Designing a minibinder for a bacterial coiled coil domain-containing protein

Target sequence: MSVKEAFVRQTEEQIEEWQAQLDEFNRKLEEAEAQSKAEIENSIAQMEKTLEQALAMQEQVQKASENAWNDMSSATEKAYEQLKKGWEKALSRYE

Starting binder: MKEEMKEELDKLMDEKRKELKEKLSKLEKEGASVDEVEEALREFKEELKDELKEILKKYGITEEQYASLNGFMKGLIMFQMLMPVMEVEKEEEN

Folding the sequences together gives this model.
């Protein structure tokens, strides 16, 4: 349907933007001082992990049947909650 | 302070999820094209991104710190878009 197809097309754009940002972070890593390098490396690792999850989910959306949507809905809520917890934990380091 | 920011973020995410579902449901009923729905998703992405950044800024998160959170934020926005998409698709018979 149009909503599913539009989501897939929009996420393709996001993935391209995501990869461009990883390239920018890698350039920053080459110029960074030692303490900043570790922080930038952690950011790159988190973006790569999240990108892998996004690619996997995009593929599942493309292939999903109606019954798979129920299972996928539960998995999506879990993935969202895990990302939210990681984000909240990272934010607490700056308070 | 952490709890207050978390509450604002949770509230924003709940509101945006409902808003997107309503918008997608309307577009689907109106027979909107893939291009029209994609534009709506792009607008939602940018609005949510801007609103998230404003909350972080309100609580003193710098642009340098914000850059380190980009992976989480992009993931949150993507899954936040996916949940309403799945709800609208589930309401349709295939």

All structures and effects on binding here are model predictions, not laboratory measurements.

1. Problem: Binder G75 only grazes target W18, T50 and L83, and binder Q80 grazes target Y80. What do G75→L and Q80→K do? Solution: The mutant scores above the start and becomes the working design. L75 packs against target W18, T50, Q53, A54 and L83, and K80 against target Y80. Leucine probably fills a largely nonpolar space that glycine leaves empty, though either change could be responsible.

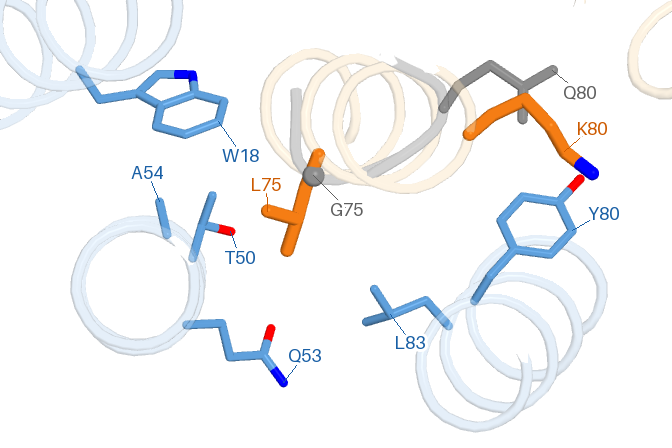
G75→L and Q80→K, with old side chains gray, new ones orange, and target W18, T50, Q53, A54, Y80 and L83 blue. Here and below, any dashes link polar atoms that lie close in one sampled model; only those that persist from model to model count as bonds in the text.

2. Problem: Binder M1 rests on target E88, L91 and E95, while binder D35 forms a salt bridge with target R9. How do M1→H and D35→V fare? Solution: They rank far lower than the working design and are dropped. No reliable binding pose emerges. Valine cannot keep the salt bridge, and histidine may pack less readily than flexible methionine.

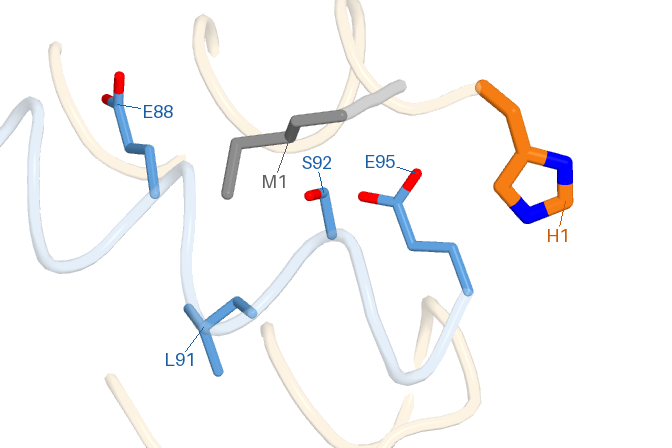
M1→H, overlaid on the working design's pose, near target E88, L91 and E95.

3. Problem: Binder F79, in helix 3, contacts target M57, A79, Y80 and L83. What if F79→I accompanies M1→R, beside target E88, L91 and E95? Solution: The mutant scores far below the working design. Its placement is uncertain, but branched isoleucine may fail to cover the nonpolar patch that the aromatic ring spans.

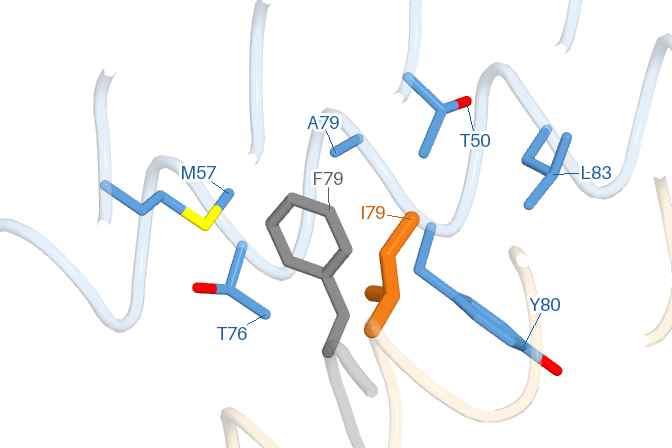
F79→I among target M57, A79, Y80 and L83.

4. Problem: Binder loop residue Q65 touches target Y94 and makes a backbone hydrogen bond to it; binder L69 lies against target A90 and L91. What follows from Q65→E and L69→A? Solution: The pair is expected to hurt greatly. E65 keeps the packing without the hydrogen bond, and A69 hardly reaches target W87, A90 and L91. Alanine is probably too short for this hydrophobic surface.

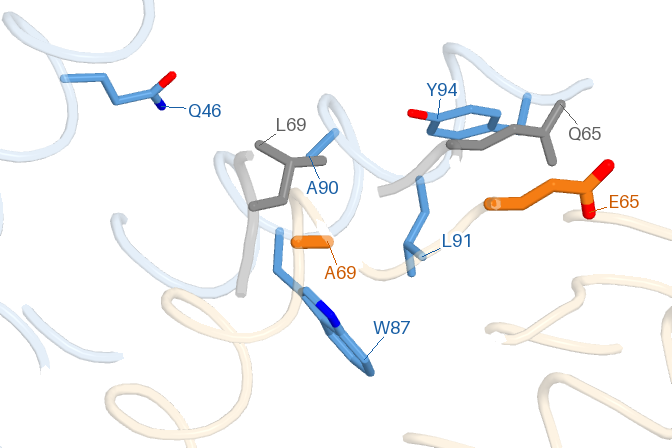
L69→A and Q65→E with target W87, A90, L91 and Y94.

5. Problem: In helix 3, binder M83 meets target T76, E77 and Y80, and binder V85 meets target V3 and F7. How do M83→A and V85→G compare? Solution: This mutant ranks far lower, with no dependable pose. Both changes remove nonpolar bulk, and glycine may also loosen the helix.

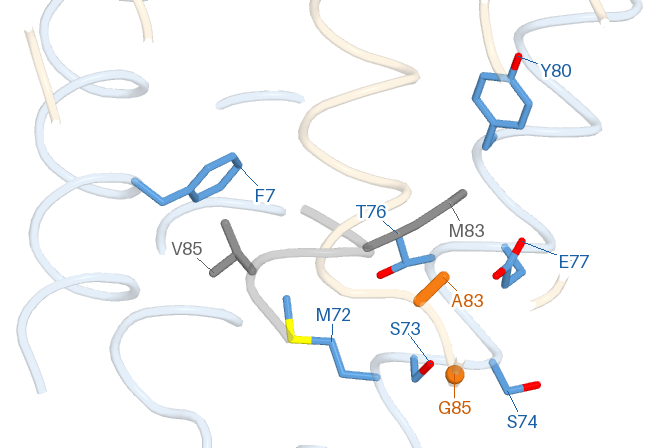
M83→A and V85→G, overlaid on the working design's pose, near target F7, T76, E77 and Y80.

6. Problem: With binder Q65 on target Y94 and binder M83 on target T76, E77 and Y80, what do Q65→L and M83→T bring? Solution: They score far below the working design, and the complex is not confidently modelled. Threonine, like alanine, may lack methionine's reach, although neither change is tested alone.

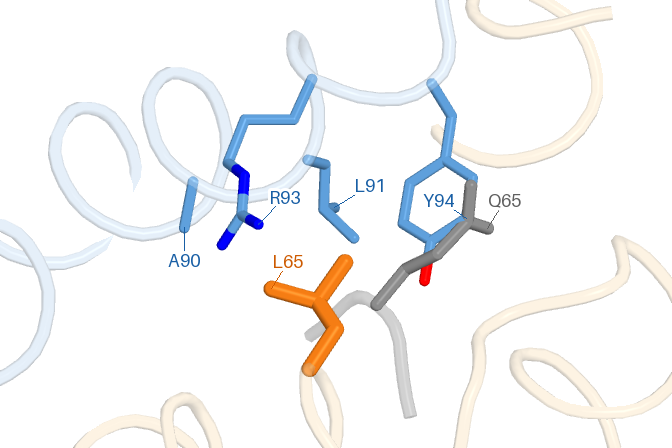
Q65→L beside target A90, L91, R93 and Y94.

7. Problem: Binder K6 touches target E88, and binder L75 sits among target W18, T50, Q53, A54 and L83. What happens with K6→I and L75→E? Solution: The changes are expected to hurt severely. No trustworthy pose is found. Burying glutamate's charge in a mostly nonpolar pocket is probably costly, and isoleucine removes a positive charge near acidic target E88.

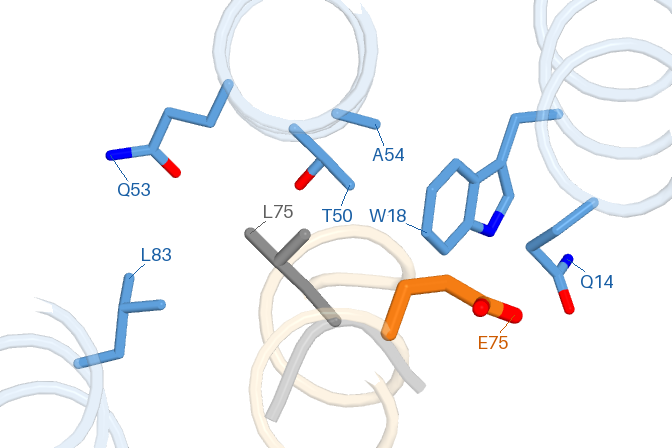
L75→E, overlaid on the working design's pose, among target W18, T50, A54 and L83.

8. Problem: Binder M13, in helix 1, leans on target Y80. Binder E38, in helix 2, contacts target A6 and R9 but lies near the like charge of target E13. Do M13→L and E38→A help or hurt? Solution: The mutant ranks lower. L13 only brushes target Y80 and K84, as A38 does target A6, R9 and Q10. Lost packing seems to outweigh any relief from repulsion.

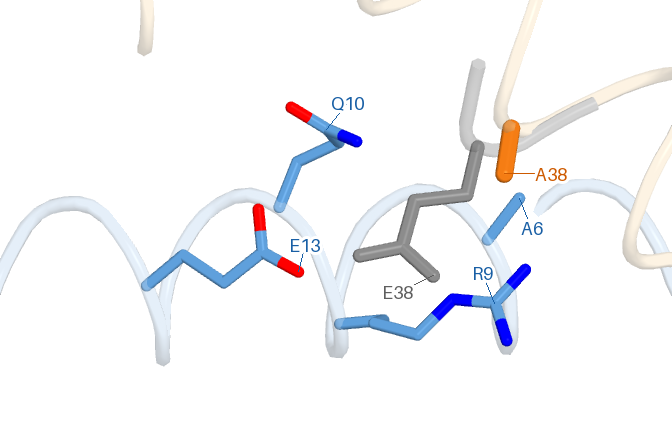
E38→A with target A6, R9, Q10 and E13.

9. Problem: Binder V37 nestles against target V3 and A6, while binder S68 skims target S43 and Q46. Where do V37→W and S68→T rank? Solution: They rank far lower, leaving the binder's position unresolved. Tryptophan's rigid rings may crowd the site, or branched threonine may fit poorly near the start of helix 3.

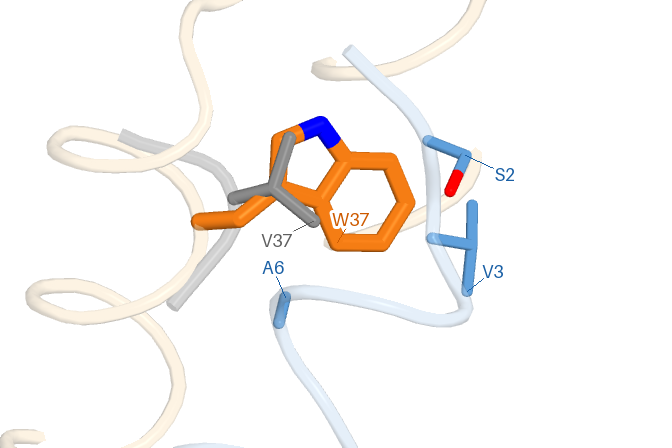
V37→W beside target S2, V3 and A6.

10. Problem: Binder M73 touches target W87, and binder L82 contacts target F7, M57, V61, M72 and T76. What is expected of M73→F and L82→S? Solution: The mutant scores far below the working design and has no convincing pose. Small, polar serine probably leaves a hydrophobic pocket unfilled, though the new phenylalanine could also contribute.

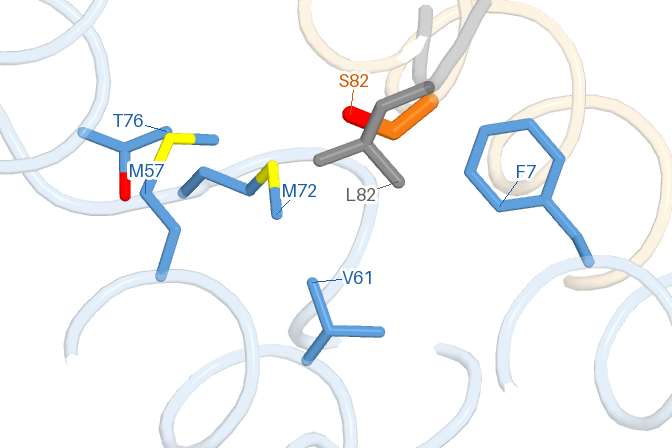
L82→S among target F7, M57, V61, M72 and T76.

11. Problem: Binder R42 touches target Q10 and forms a salt bridge with target E13; binder E92 scarcely meets target M1. How do R42→M and E92→V perform? Solution: They are expected to hurt. M42 retains the contact with target Q10 but loses the salt bridge, while V92 stays peripheral. The missing charge pair is a plausible cause, though binder K45 also loses its hydrogen bond to target Q14.

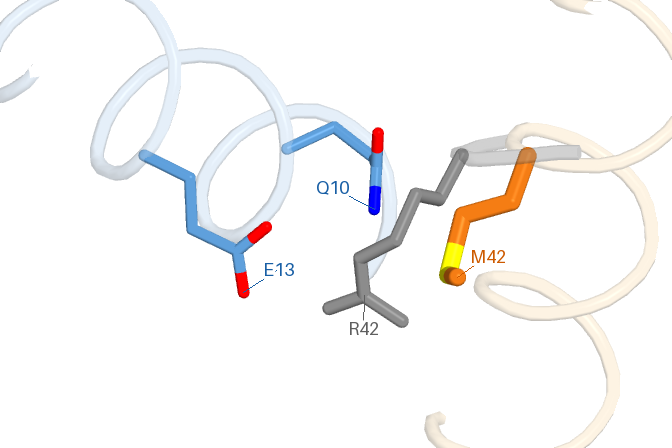
R42→M with target Q10 and E13.

12. Problem: Binder V37 contacts target V3 and A6, and binder K74 lies on target W18. What comes of V37→K and K74→N? Solution: The mutant ranks higher and becomes the working design. K37 still touches target V3. N74 stays on target W18 and adds a hydrogen bond to target Q21 and a backbone one to target Q14, while binder K45 gains a salt bridge with target E17. These polar links may explain the gain, which cannot be assigned to either change alone.

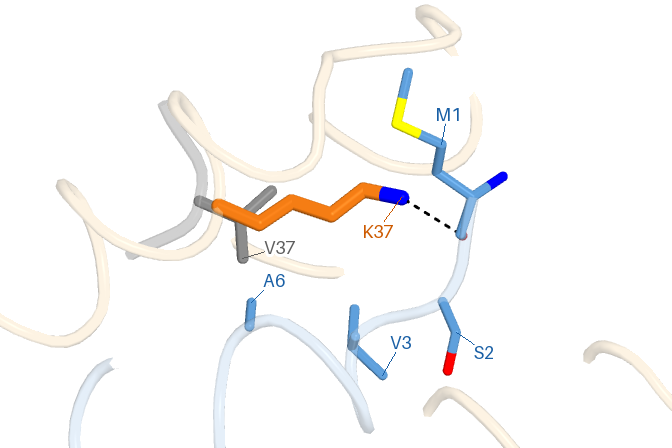
V37→K beside target M1, S2, V3 and A6.

13. Problem: Binder M1 touches target E88 and L91, with a backbone hydrogen bond to target E95. Binder L75 contacts target W18, T50, Q53, A54 and L83. What do M1→H and L75→V do? Solution: They score far below the working design. H1 makes no consistent contact, and V75 no longer reaches target Q53 or A54. This suggests that the pocket prefers leucine's length, but M1 may matter too, since every mutant replacing it has ranked far lower.

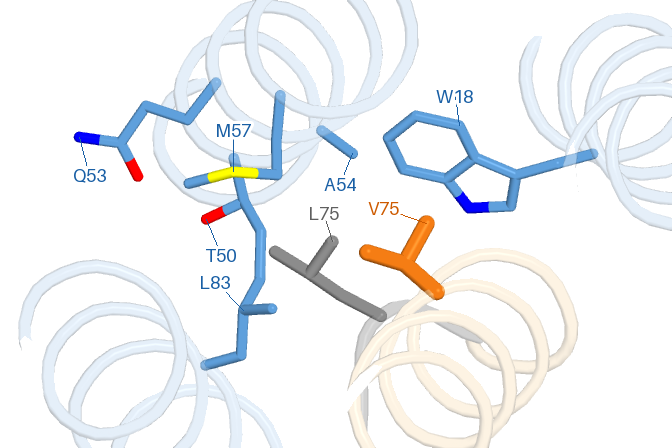
L75→V among target W18, T50, Q53, A54 and L83.

14. Problem: Binder L41 rests against target A6, F7 and Q10, and binder V85 against target V3, F7 and W69. How do L41→Y and V85→A fare? Solution: The pair is expected to hurt substantially, and the binder cannot be placed reliably. Tyrosine may be too bulky here, while alanine, like glycine before it, may be too small at position 85.

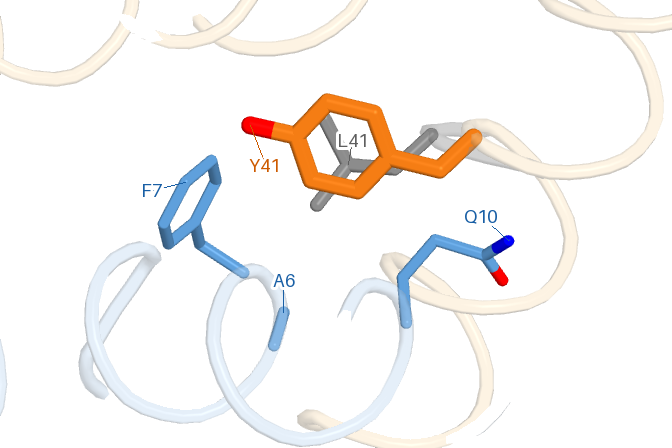
L41→Y, overlaid on the working design's pose, near target A6, F7 and Q10.

15. Problem: Binder S68 hydrogen-bonds to target Y94. Binder E89 touches target W69 and hydrogen-bonds to the backbone of target K4. What follows from S68→E and E89→D? Solution: The mutant scores far above the working design and replaces it. E68 keeps the bond to target Y94, adding a salt bridge with target R93, backbone hydrogen bonds with target S43, and packing against target S43, Q46 and A90. D89 touches target V3 and W69 and hydrogen-bonds to the latter. Together, the changes may secure both ends of helix 3.

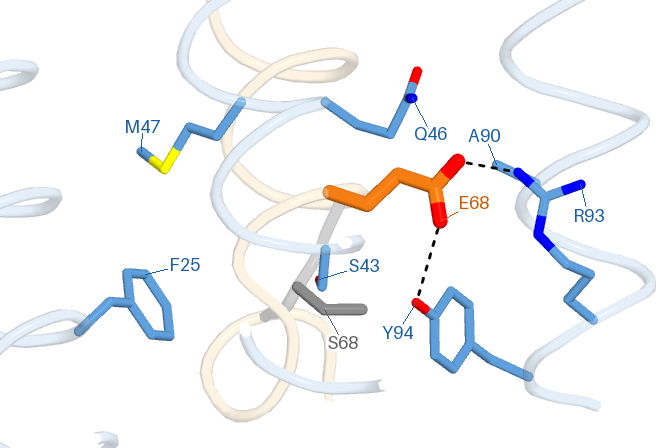
S68→E with target S43, Q46, A90, R93 and Y94.

16. Problem: Binder F79 contacts target M57, T76, A79, Y80 and L83, and binder M86 contacts target W69, M72 and S73. Where do F79→M and M86→Q rank? Solution: They rank far lower. M79 loses target L83, and Q86 loses target M72 while gaining a hydrogen bond to target T76. The new bond apparently cannot make up for reduced hydrophobic packing.

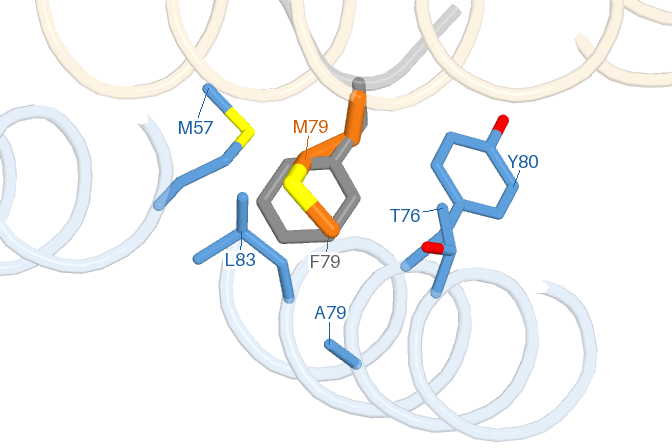
F79→M among target M57, T76, A79, Y80 and L83.

The best design overall is mutant 15, which carries G75→L, Q80→K, V37→K, K74→N, S68→E and E89→D. It ranks far higher than the start, and its interface is predicted with confidence.

Final binder: MKEEMKEELDKLMDEKRKELKEKLSKLEKEGASVDEKEEALREFKEELKDELKEILKKYGITEEQYAELNGFMNLLIMFKMLMPVMEVDKEEEN

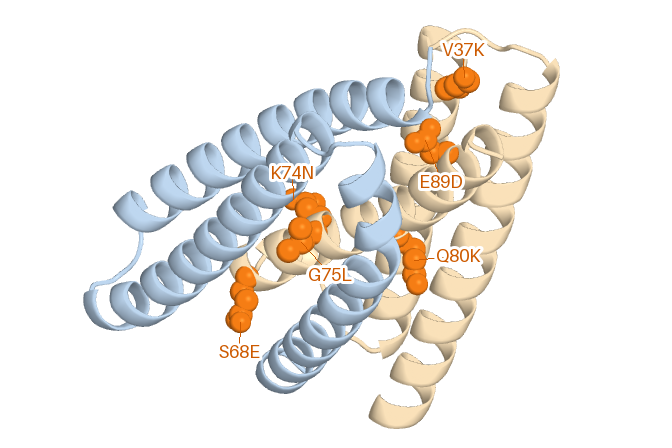
The final complex, with the target pale blue, the binder pale orange, and side chains that differ from the start as orange spheres.

Against this target, the predictions favor a well-filled hydrophobic face on binder helix 3. They prefer leucine at binder position 75, between target W18, A54 and L83, and an aromatic ring at 79, against target M57, Y80 and L83. Binder L69, L82, M83, V85 and M86 extend this nonpolar strip from target W87 and L91 to target F7 and W69. Because the changes come in pairs, each position's preference is an inference.

Around that strip, the predictions favor polar side chains with matching partners: binder E68 with target R93 and Y94, binder N74 with target Q21, and binder D89 with target W69. On helix 2, they favor keeping the complementary charges of binder D35, R42 and K45, opposite target R9, E13 and E17 respectively. Flexible lysine is accommodated at binder positions 37 and 80.

The predictions disfavor mutants that shrink the hydrophobic strip, put charged or polar groups into it, or place large rings at binder positions 37 and 41. They also disfavor those that remove the salt bridges of binder D35 or R42, or give up the packing of binder M1, M13 and E38.